Client: How does a binder grip a mostly helical surface where small polar side chains, serines and threonines, lie among acidic groups and scattered hydrophobic ones? That is the problem at this site on the bacterial S23 ribosomal protein, and I have a 66-residue minibinder to vary.

The target sequence is: MVMRKHQQLRVWQEAMDLVVSIYTMTSTFPSTERFGLASQMQRAAVSVPSNIAEGAARGSKPDFLRFLHIARGSLSELETQCQIAQRLGYTADISTLEIAINSVFSQLGGLIKHLKASL

The starting binder is: NPPEKHEFSPEALAALRRSFRRTRRRSGGDPKIMAAIRAQLEQIARADPTIRPENYLEEAADAEDQ

Co-folded model of the target and the binder:
């Protein structure tokens, strides 16, 4: 099976696992949030690996950087939404999600720094 | 608010196991983080009664052979 460039990136692999974690958590939210907060969190989570993949496919470092910044923005939105869910009492504790989110932030930052240094 | 029932695919469960294992490693097994993993697993188990939180906690530790 042929692996695309982004599929070999640890940041993309962890972002994909983060999407599953978000869908799993939001599936336990009240049904009144199905098209509200749960949907918003799912969209933000999916955007992270999607933008990494799109940037990797574009074929230039400036384009890759642009999409990595978009991915980082989506991750920041997701983190905020996780904090909202906790404050609303929809989830007991987001410490595990924060650790996963911080790891993806760190890896995005490292990749961005690496690409900038090679321009 | 009680969670809606949900059955998770084997692939989703595998992704969750990977995420908990990474979280445990990165926290060095911090008791507060292990308690947070258990709390999240208990919430998930309320939605999918086939999930046994202790099975996932043992894999997160993974220092003990079965």
């Amino acid at each position: 099976m042929v692996m695309r460039k982004h599929q070999q990136l640890r940041v993309w692999q962890e972002a994909m696992d983060l999407v599953v974690s978000i869908y799993t958590m939001t599936s336990t939210f009240p049904s009144t949030e199905r098209f509200g907060l749960a949907s918003q969190m799912q969209r933000a989570a999916v955007s992270v690996p999607s933008n990494i993949a799109e940037g990797a496919a574009r074929g230039s470092k400036p384009d890759f950087l642009r999409f990595l910044h978009i991915a980082r923005g989506s991750l920041s939105e997701l983190e905020t939404q996780c904090q909202i869910a906790q404050r609303l009492g929809y989830t007991a504790d987001i410490s595990t999600l924060e650790i996963a989110i911080n790891s993806v932030f760190s890896q995005l930052g490292g990749l961005i720094k690496h690409l900038k240094a090679s321009l | 608010n009680p969670p809606e029932k949900h059955e998770f695919s084997p692939e989703a469960l595998a992704a969750l196991r990977r995420s908990f294992r990474r979280t445990r490693r990165r926290s060095g097994g911090d008791p507060k983080i292990m308690a947070a993993i258990r709390a999240q697993l208990e919430q998930i188990a309320r939605a999918d009664p086939t999930i046994r939180p202790e099975n996932y906690l043992e894999e997160a530790a993974d220092a003990e052979d079965q």

Consultant: Polar groups give up water when they are buried, so they generally need hydrogen bond partners in return, while hydrophobic patches need side chains that fit them. Every structure and binding effect I describe is computed, and none is measured.

Client: How does I37A in the binder look for binding?

Consultant: Promising: predicted binding improves. The starting design has no reliably modelled position on the target, so there are no old contacts to compare. With alanine at this spot in its second helix, the binder settles into place, and A37 just grazes target T96. Since alanine contributes so little contact, I infer that the gain comes from removing bulk where space is tight. This design becomes the running best.

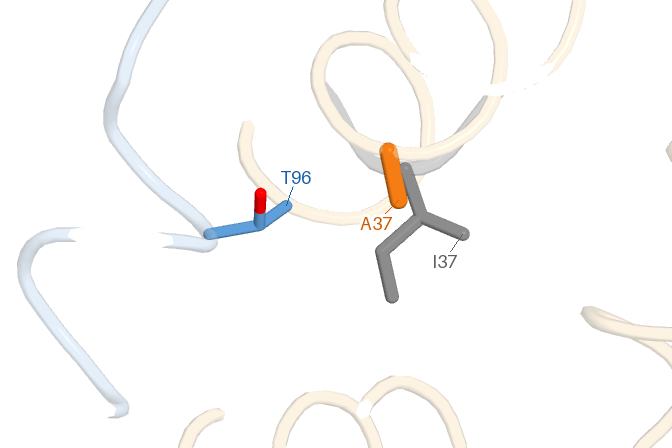
Binder change I37A is shown beside target T96, with the old side chain gray, the new one orange and the target blue. Only one of the repeated predictions is pictured each time, with dashes for its possible hydrogen bonds; some don't hold up in repeat predictions, and the text doesn't count them.

Client: Does Q43S leave binding intact?

Consultant: No, it severely impairs predicted binding. Q43, in the binder's second helix, lies against target T28 and hydrogen bonds both to that residue and to the backbone of target Y90. With serine, the binder has no dependable placement. Serine can hydrogen bond too, but it is probably too short to span these partners. Q43 stays.

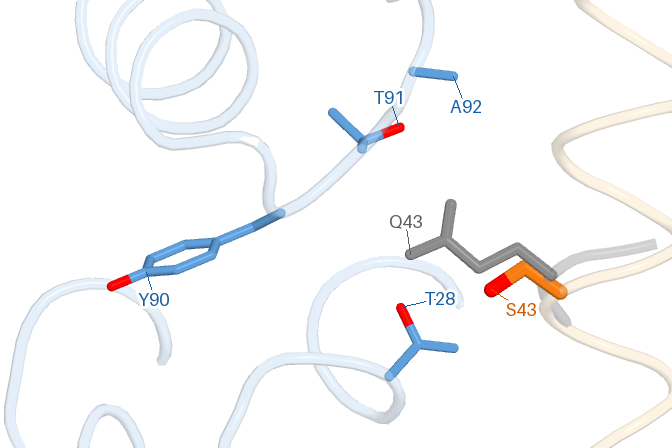
Binder change Q43S is shown with target T28, Y90, T91 and A92.

Client: Does A37L disrupt the binder's association with the target?

Consultant: Yes, association is predicted to suffer. The light touch of binder A37 on target T96 gives way to a complex that cannot be modelled with confidence. Leucine and isoleucine both fare worse than alanine here, which suggests that the trouble is size, wherever the side chain branches. The running best keeps A37.

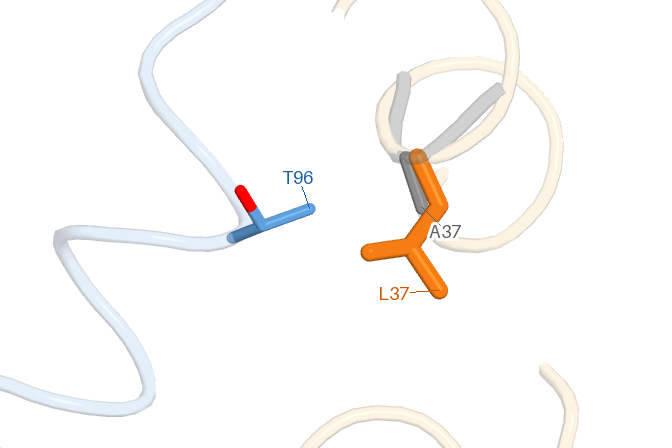
Binder change A37L is shown beside target T96.

Client: I'm thinking about A36R with I44T for the binder. Worth it?

Consultant: Probably not; binding is predicted to fall steeply. Both sit in the second helix, where A36 rests against target D93 and I44 brushes target T24 and T28. The new design finds no clear binding position. Arginine might seem a natural partner for aspartate, but it may not fit where alanine does, and threonine offers less hydrophobic surface than isoleucine. Either change could be responsible, and neither is kept.

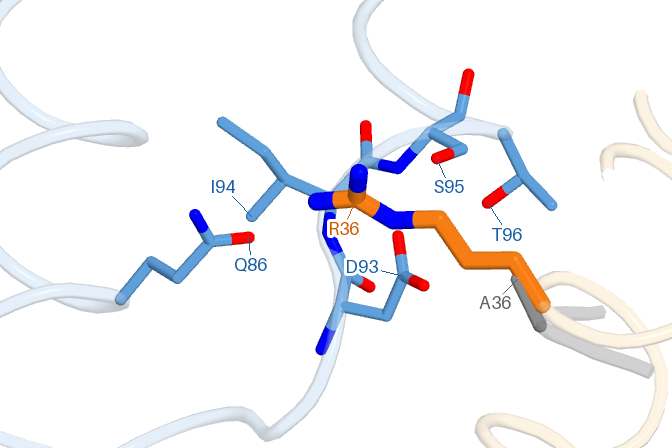
Binder change A36R is laid onto the earlier design's pose, near target Q86, D93, I94, S95 and T96.

Client: Good or bad for binding: R38K with Q43N?

Consultant: Bad, by a wide predicted margin. In the binder's second helix, R38 has no lasting contact with the target, whereas Q43 links target T28 to the Y90 backbone. After the changes, the binder's placement is uncertain. Asparagine keeps the amide but is one carbon shorter, so lost reach would explain both this design and Q43S, though R38K cannot be cleared of blame. Both changes are dropped.

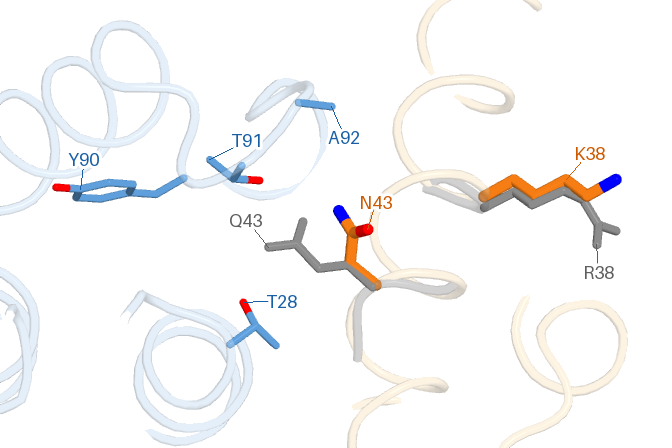
Binder changes Q43N and R38K are laid onto the earlier design's pose, with target T28, Y90, T91 and A92.

Client: Can you tell me whether L16V improves the binder's affinity?

Consultant: No, predicted affinity drops sharply. L16, in the binder's first helix, presses against target T24, and the valine design has no convincing docked arrangement. Valine is shorter and less comfortable in a helix, so it may fail to reach the threonine or may unsettle the binder itself. Leucine stays.

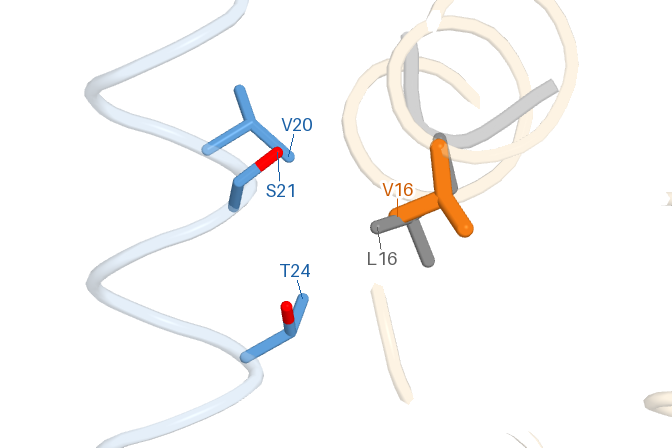
Binder change L16V is laid onto the earlier design's pose, near target V20, S21 and T24.

Client: How does R26E look for binding?

Consultant: Poor; modelled binding deteriorates. From the first helix, binder R26 forms a salt bridge with target E14, lies against target I99 and hydrogen bonds to target S103. It also sits near the target's positive R10, which makes a charge reversal look tempting. Yet the glutamate design has no settled position, plausibly because it trades attraction to E14 for repulsion and shortens the side chain. R26 is retained.

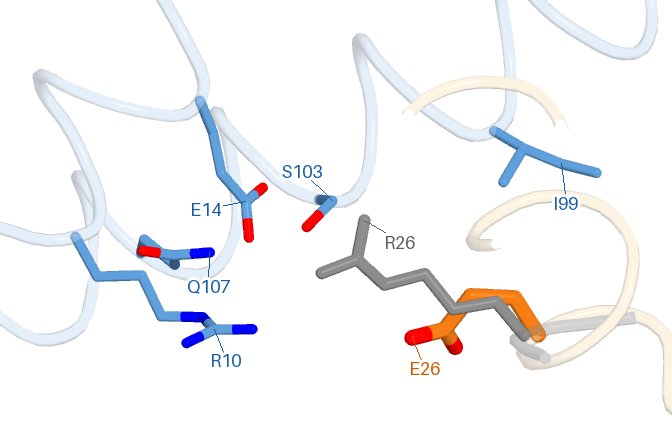
Binder change R26E is shown with target R10, E14, I99, S103 and Q107.

Client: Does A47V leave binding intact?

Consultant: Yes, and it greatly improves it in the prediction. A47, in the binder's second helix, makes no consistent contact, while valine nestles against target S27 and T28. Its extra methyl groups appear to close a gap. Even polar residues such as serine and threonine have carbon surfaces that a small hydrophobic side chain can cover. The running best now carries I37A and A47V.

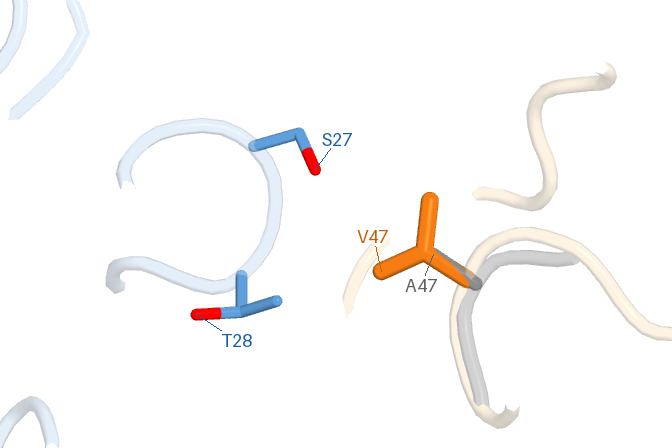
Binder change A47V is shown with target S27 and T28.

Client: Does R22M disrupt the binder's association with the target?

Consultant: Yes, computed association is badly disrupted. R22, in the binder's first helix, leans on target E14 and forms salt bridges with it and with target D17. With methionine, no trustworthy complex emerges. Methionine is long and flexible but uncharged, so this acidic patch probably needs the positive charge as well as the reach. R22 stays.

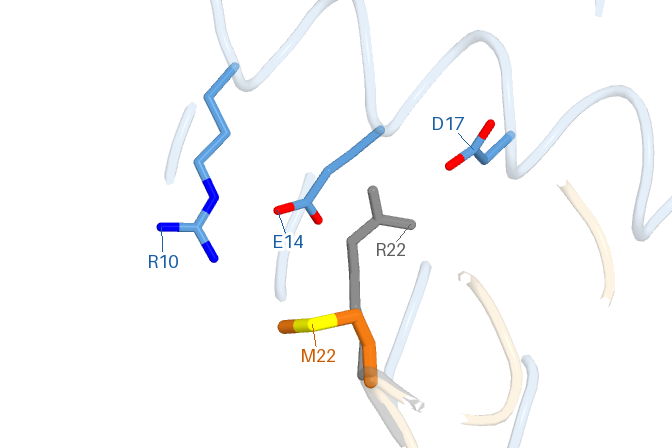
Binder change R22M is laid onto the earlier design's pose, near target R10, E14 and D17.

Client: I'm considering L16F together with S19T. Worth it?

Consultant: Probably not; a large loss of binding is predicted. In the binder's first helix, L16 meets target T24 and S19 hydrogen bonds to target S21. The altered binder cannot be placed reliably. Both changes add bulk, so crowding is a reasonable guess even though threonine keeps the hydroxyl, but their effects cannot be separated. Neither is carried forward.

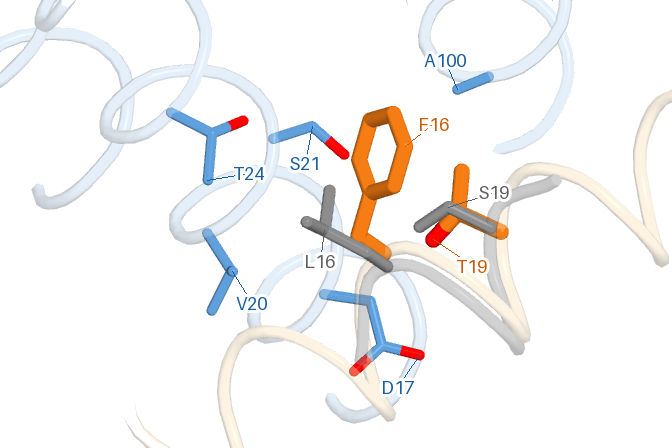
Binder changes L16F and S19T are laid onto the earlier design's pose, with target D17, V20, S21, T24 and A100.

Client: Good or bad for binding: R26Q with V47Q?

Consultant: Bad, with far weaker binding expected. In the running best, binder R26 engages target E14, I99 and S103, and binder V47 covers target S27 and T28. With glutamine at both positions, the binding arrangement is undefined. Glutamine cannot form the salt bridge to E14, and it is longer and more polar than valine. Either loss could matter, and the running best stands.

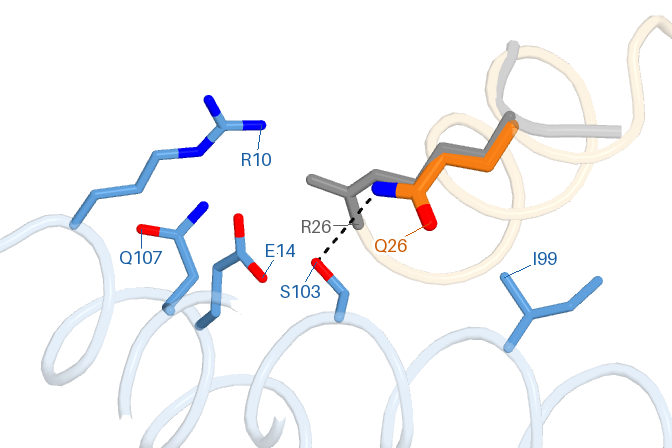
Binder change R26Q is shown with target R10, E14, I99, S103 and Q107.

Client: Does F8V improve this binder's affinity for the target?

Consultant: No, computed affinity falls a long way. F8 reaches from a binder loop to lie against target T24, and the valine design has no assured position. A small branched side chain probably cannot replace the reach and broad face of the aromatic ring. F8 is kept.

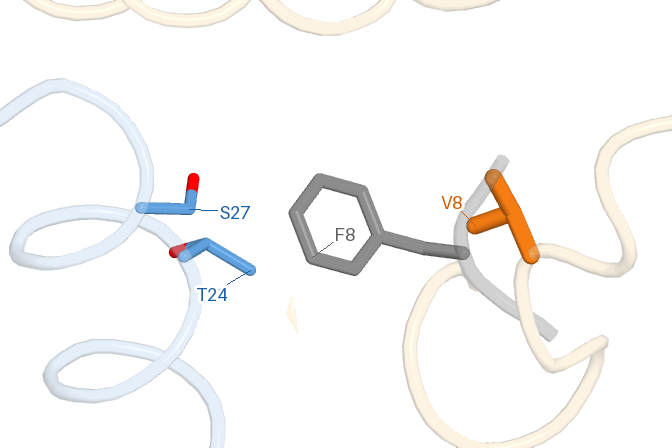
Binder change F8V is laid onto the earlier design's pose, beside target T24 and S27.

Client: How does P2D with Q43G look for binding?

Consultant: Very poor; predicted binding deteriorates greatly. Binder position 2, in a loop, has no persistent target contact as either proline or aspartate. Glycine at binder position 43 only skims target T28, and the hydrogen bonds to T28 and the target's Y90 backbone are gone. Binder L16 picks up contact with target V20, which evidently does not compensate. Losing glutamine is the likelier cause, in line with Q43S, although P2D may contribute. Neither change is kept.

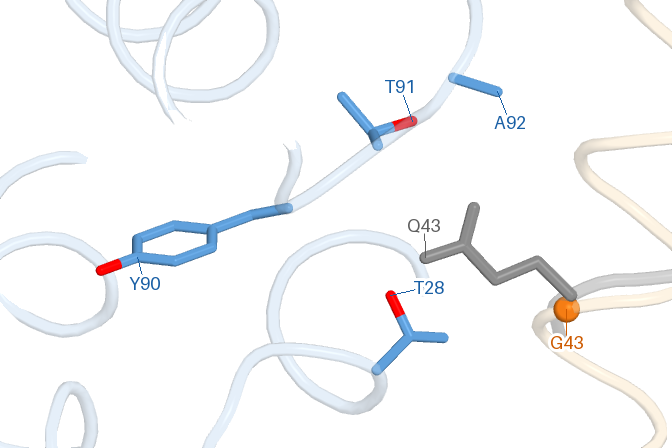
Binder change Q43G is shown with target T28, Y90, T91 and A92.

Client: Do L13K and R25E together leave binding intact?

Consultant: Yes, and they are predicted to improve it. Both lie in the binder's first helix, and neither position holds a steady contact with the target before or after, so the contacts do not explain the gain. An effect on the binder's own stability or charge distribution is possible, but neither change can take the credit alone. Both join I37A and A47V in the running best.

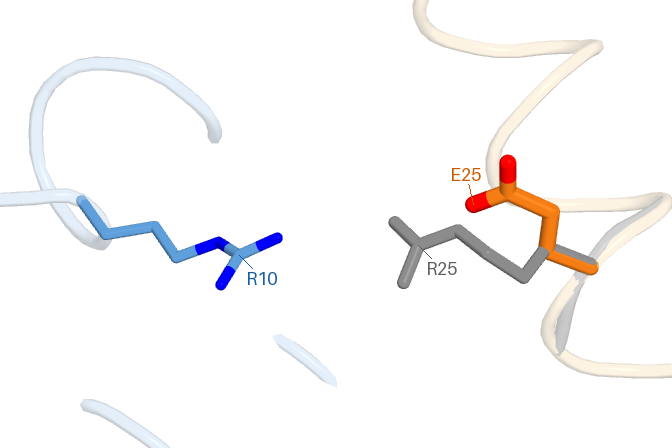
Binder change R25E is shown with target R10.

Client: Does T23I disrupt the binder's association with the target?

Consultant: No, modelled association is essentially unaffected. T23, in the binder's first helix, sits against target T96. Isoleucine keeps that contact and also reaches target I99. The hydrophobic pairing looks sensible, but extra contact does not always bring a net benefit. The running best keeps threonine.

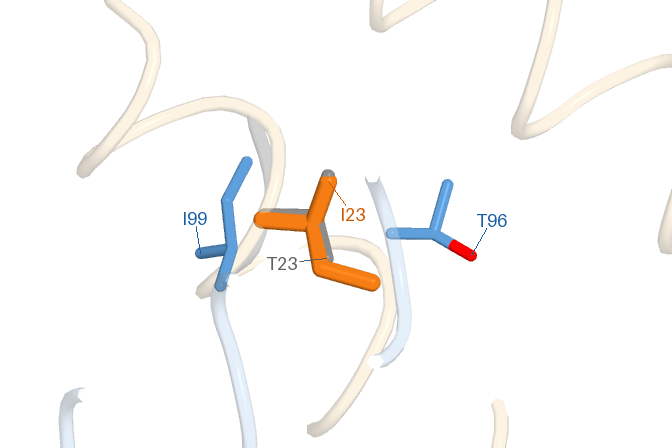
Binder change T23I is shown with target T96 and I99.

Client: I'm thinking about A39G for the binder. Worth it?

Consultant: Not for binding; little or no change is expected. A39, in the second helix, makes only glancing contact with target A92, and glycine loses it. That methyl group seems to contribute little, but removing it offers no advantage, so A39 stays.

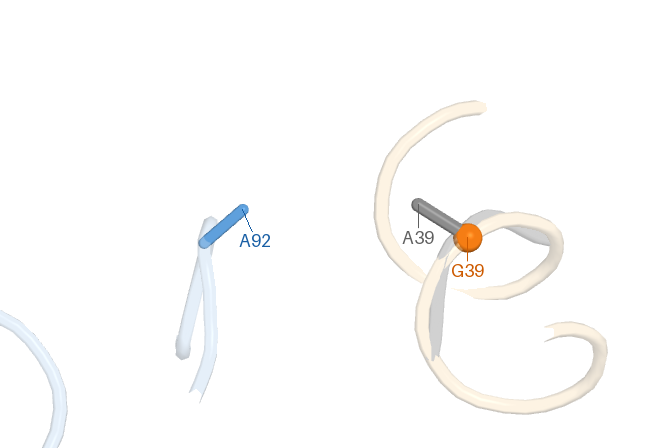
Binder change A39G is shown beside target A92.

Client: Good or bad for binding: N1G?

Consultant: Neither good nor bad, according to the prediction. N1, at the tip of the binder's opening loop, makes a backbone-to-backbone hydrogen bond with target S31. Glycine preserves it and adds further hydrogen bonding from its backbone to S31. Because the contact runs through the binder's main chain, the side chain probably matters little. The change is not adopted.

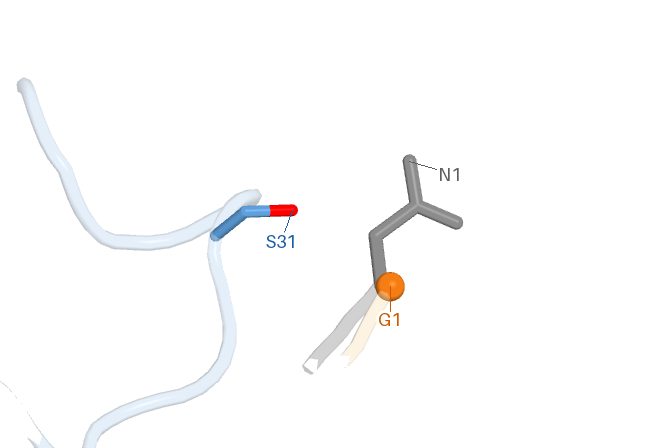
Binder change N1G is shown beside target S31.

Client: Which design is best overall?

Consultant: The one carrying L13K, R25E, I37A and A47V. Its predicted binding is far better than that of the start, and its interface is modelled with confidence.

Its sequence is: NPPEKHEFSPEAKAALRRSFRRTRERSGGDPKIMAAARAQLEQIARVDPTIRPENYLEEAADAEDQ

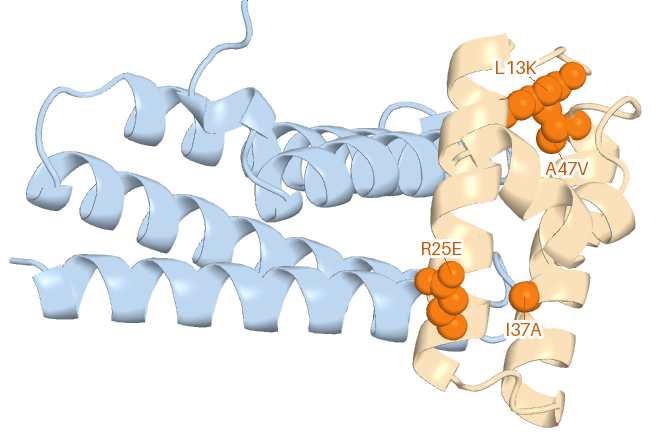
The whole final complex is shown with the target pale blue, the binder pale orange and the side chains that differ from the start as orange spheres.

Client: What does this target want from a binder?

Consultant: The predictions favor positive side chains facing the target's acidic patch. In the best design, binder R18 and R22 pair with target D17, while binder R26 pairs with target E14 and also meets I99 and S103. They favor glutamine at binder position 43, apparently for its reach to target T28 and the backbone of Y90 and A92. Around target T24, S27 and T28, they favor hydrophobic cover from binder F8, L16, I44 and V47, with single changes supporting all but I44. Binder S19 and Q40 add hydrogen bonds to target S21 and T96 respectively, though no design isolates their worth.

Binder positions 1, 23 and 39 tolerate the changes tried, whereas position 37 does best as a small alanine beside target T96. The predictions argue against adding bulk there, shortening binder F8, L16 or Q43, and removing or reversing the positive charges that face target E14 and D17.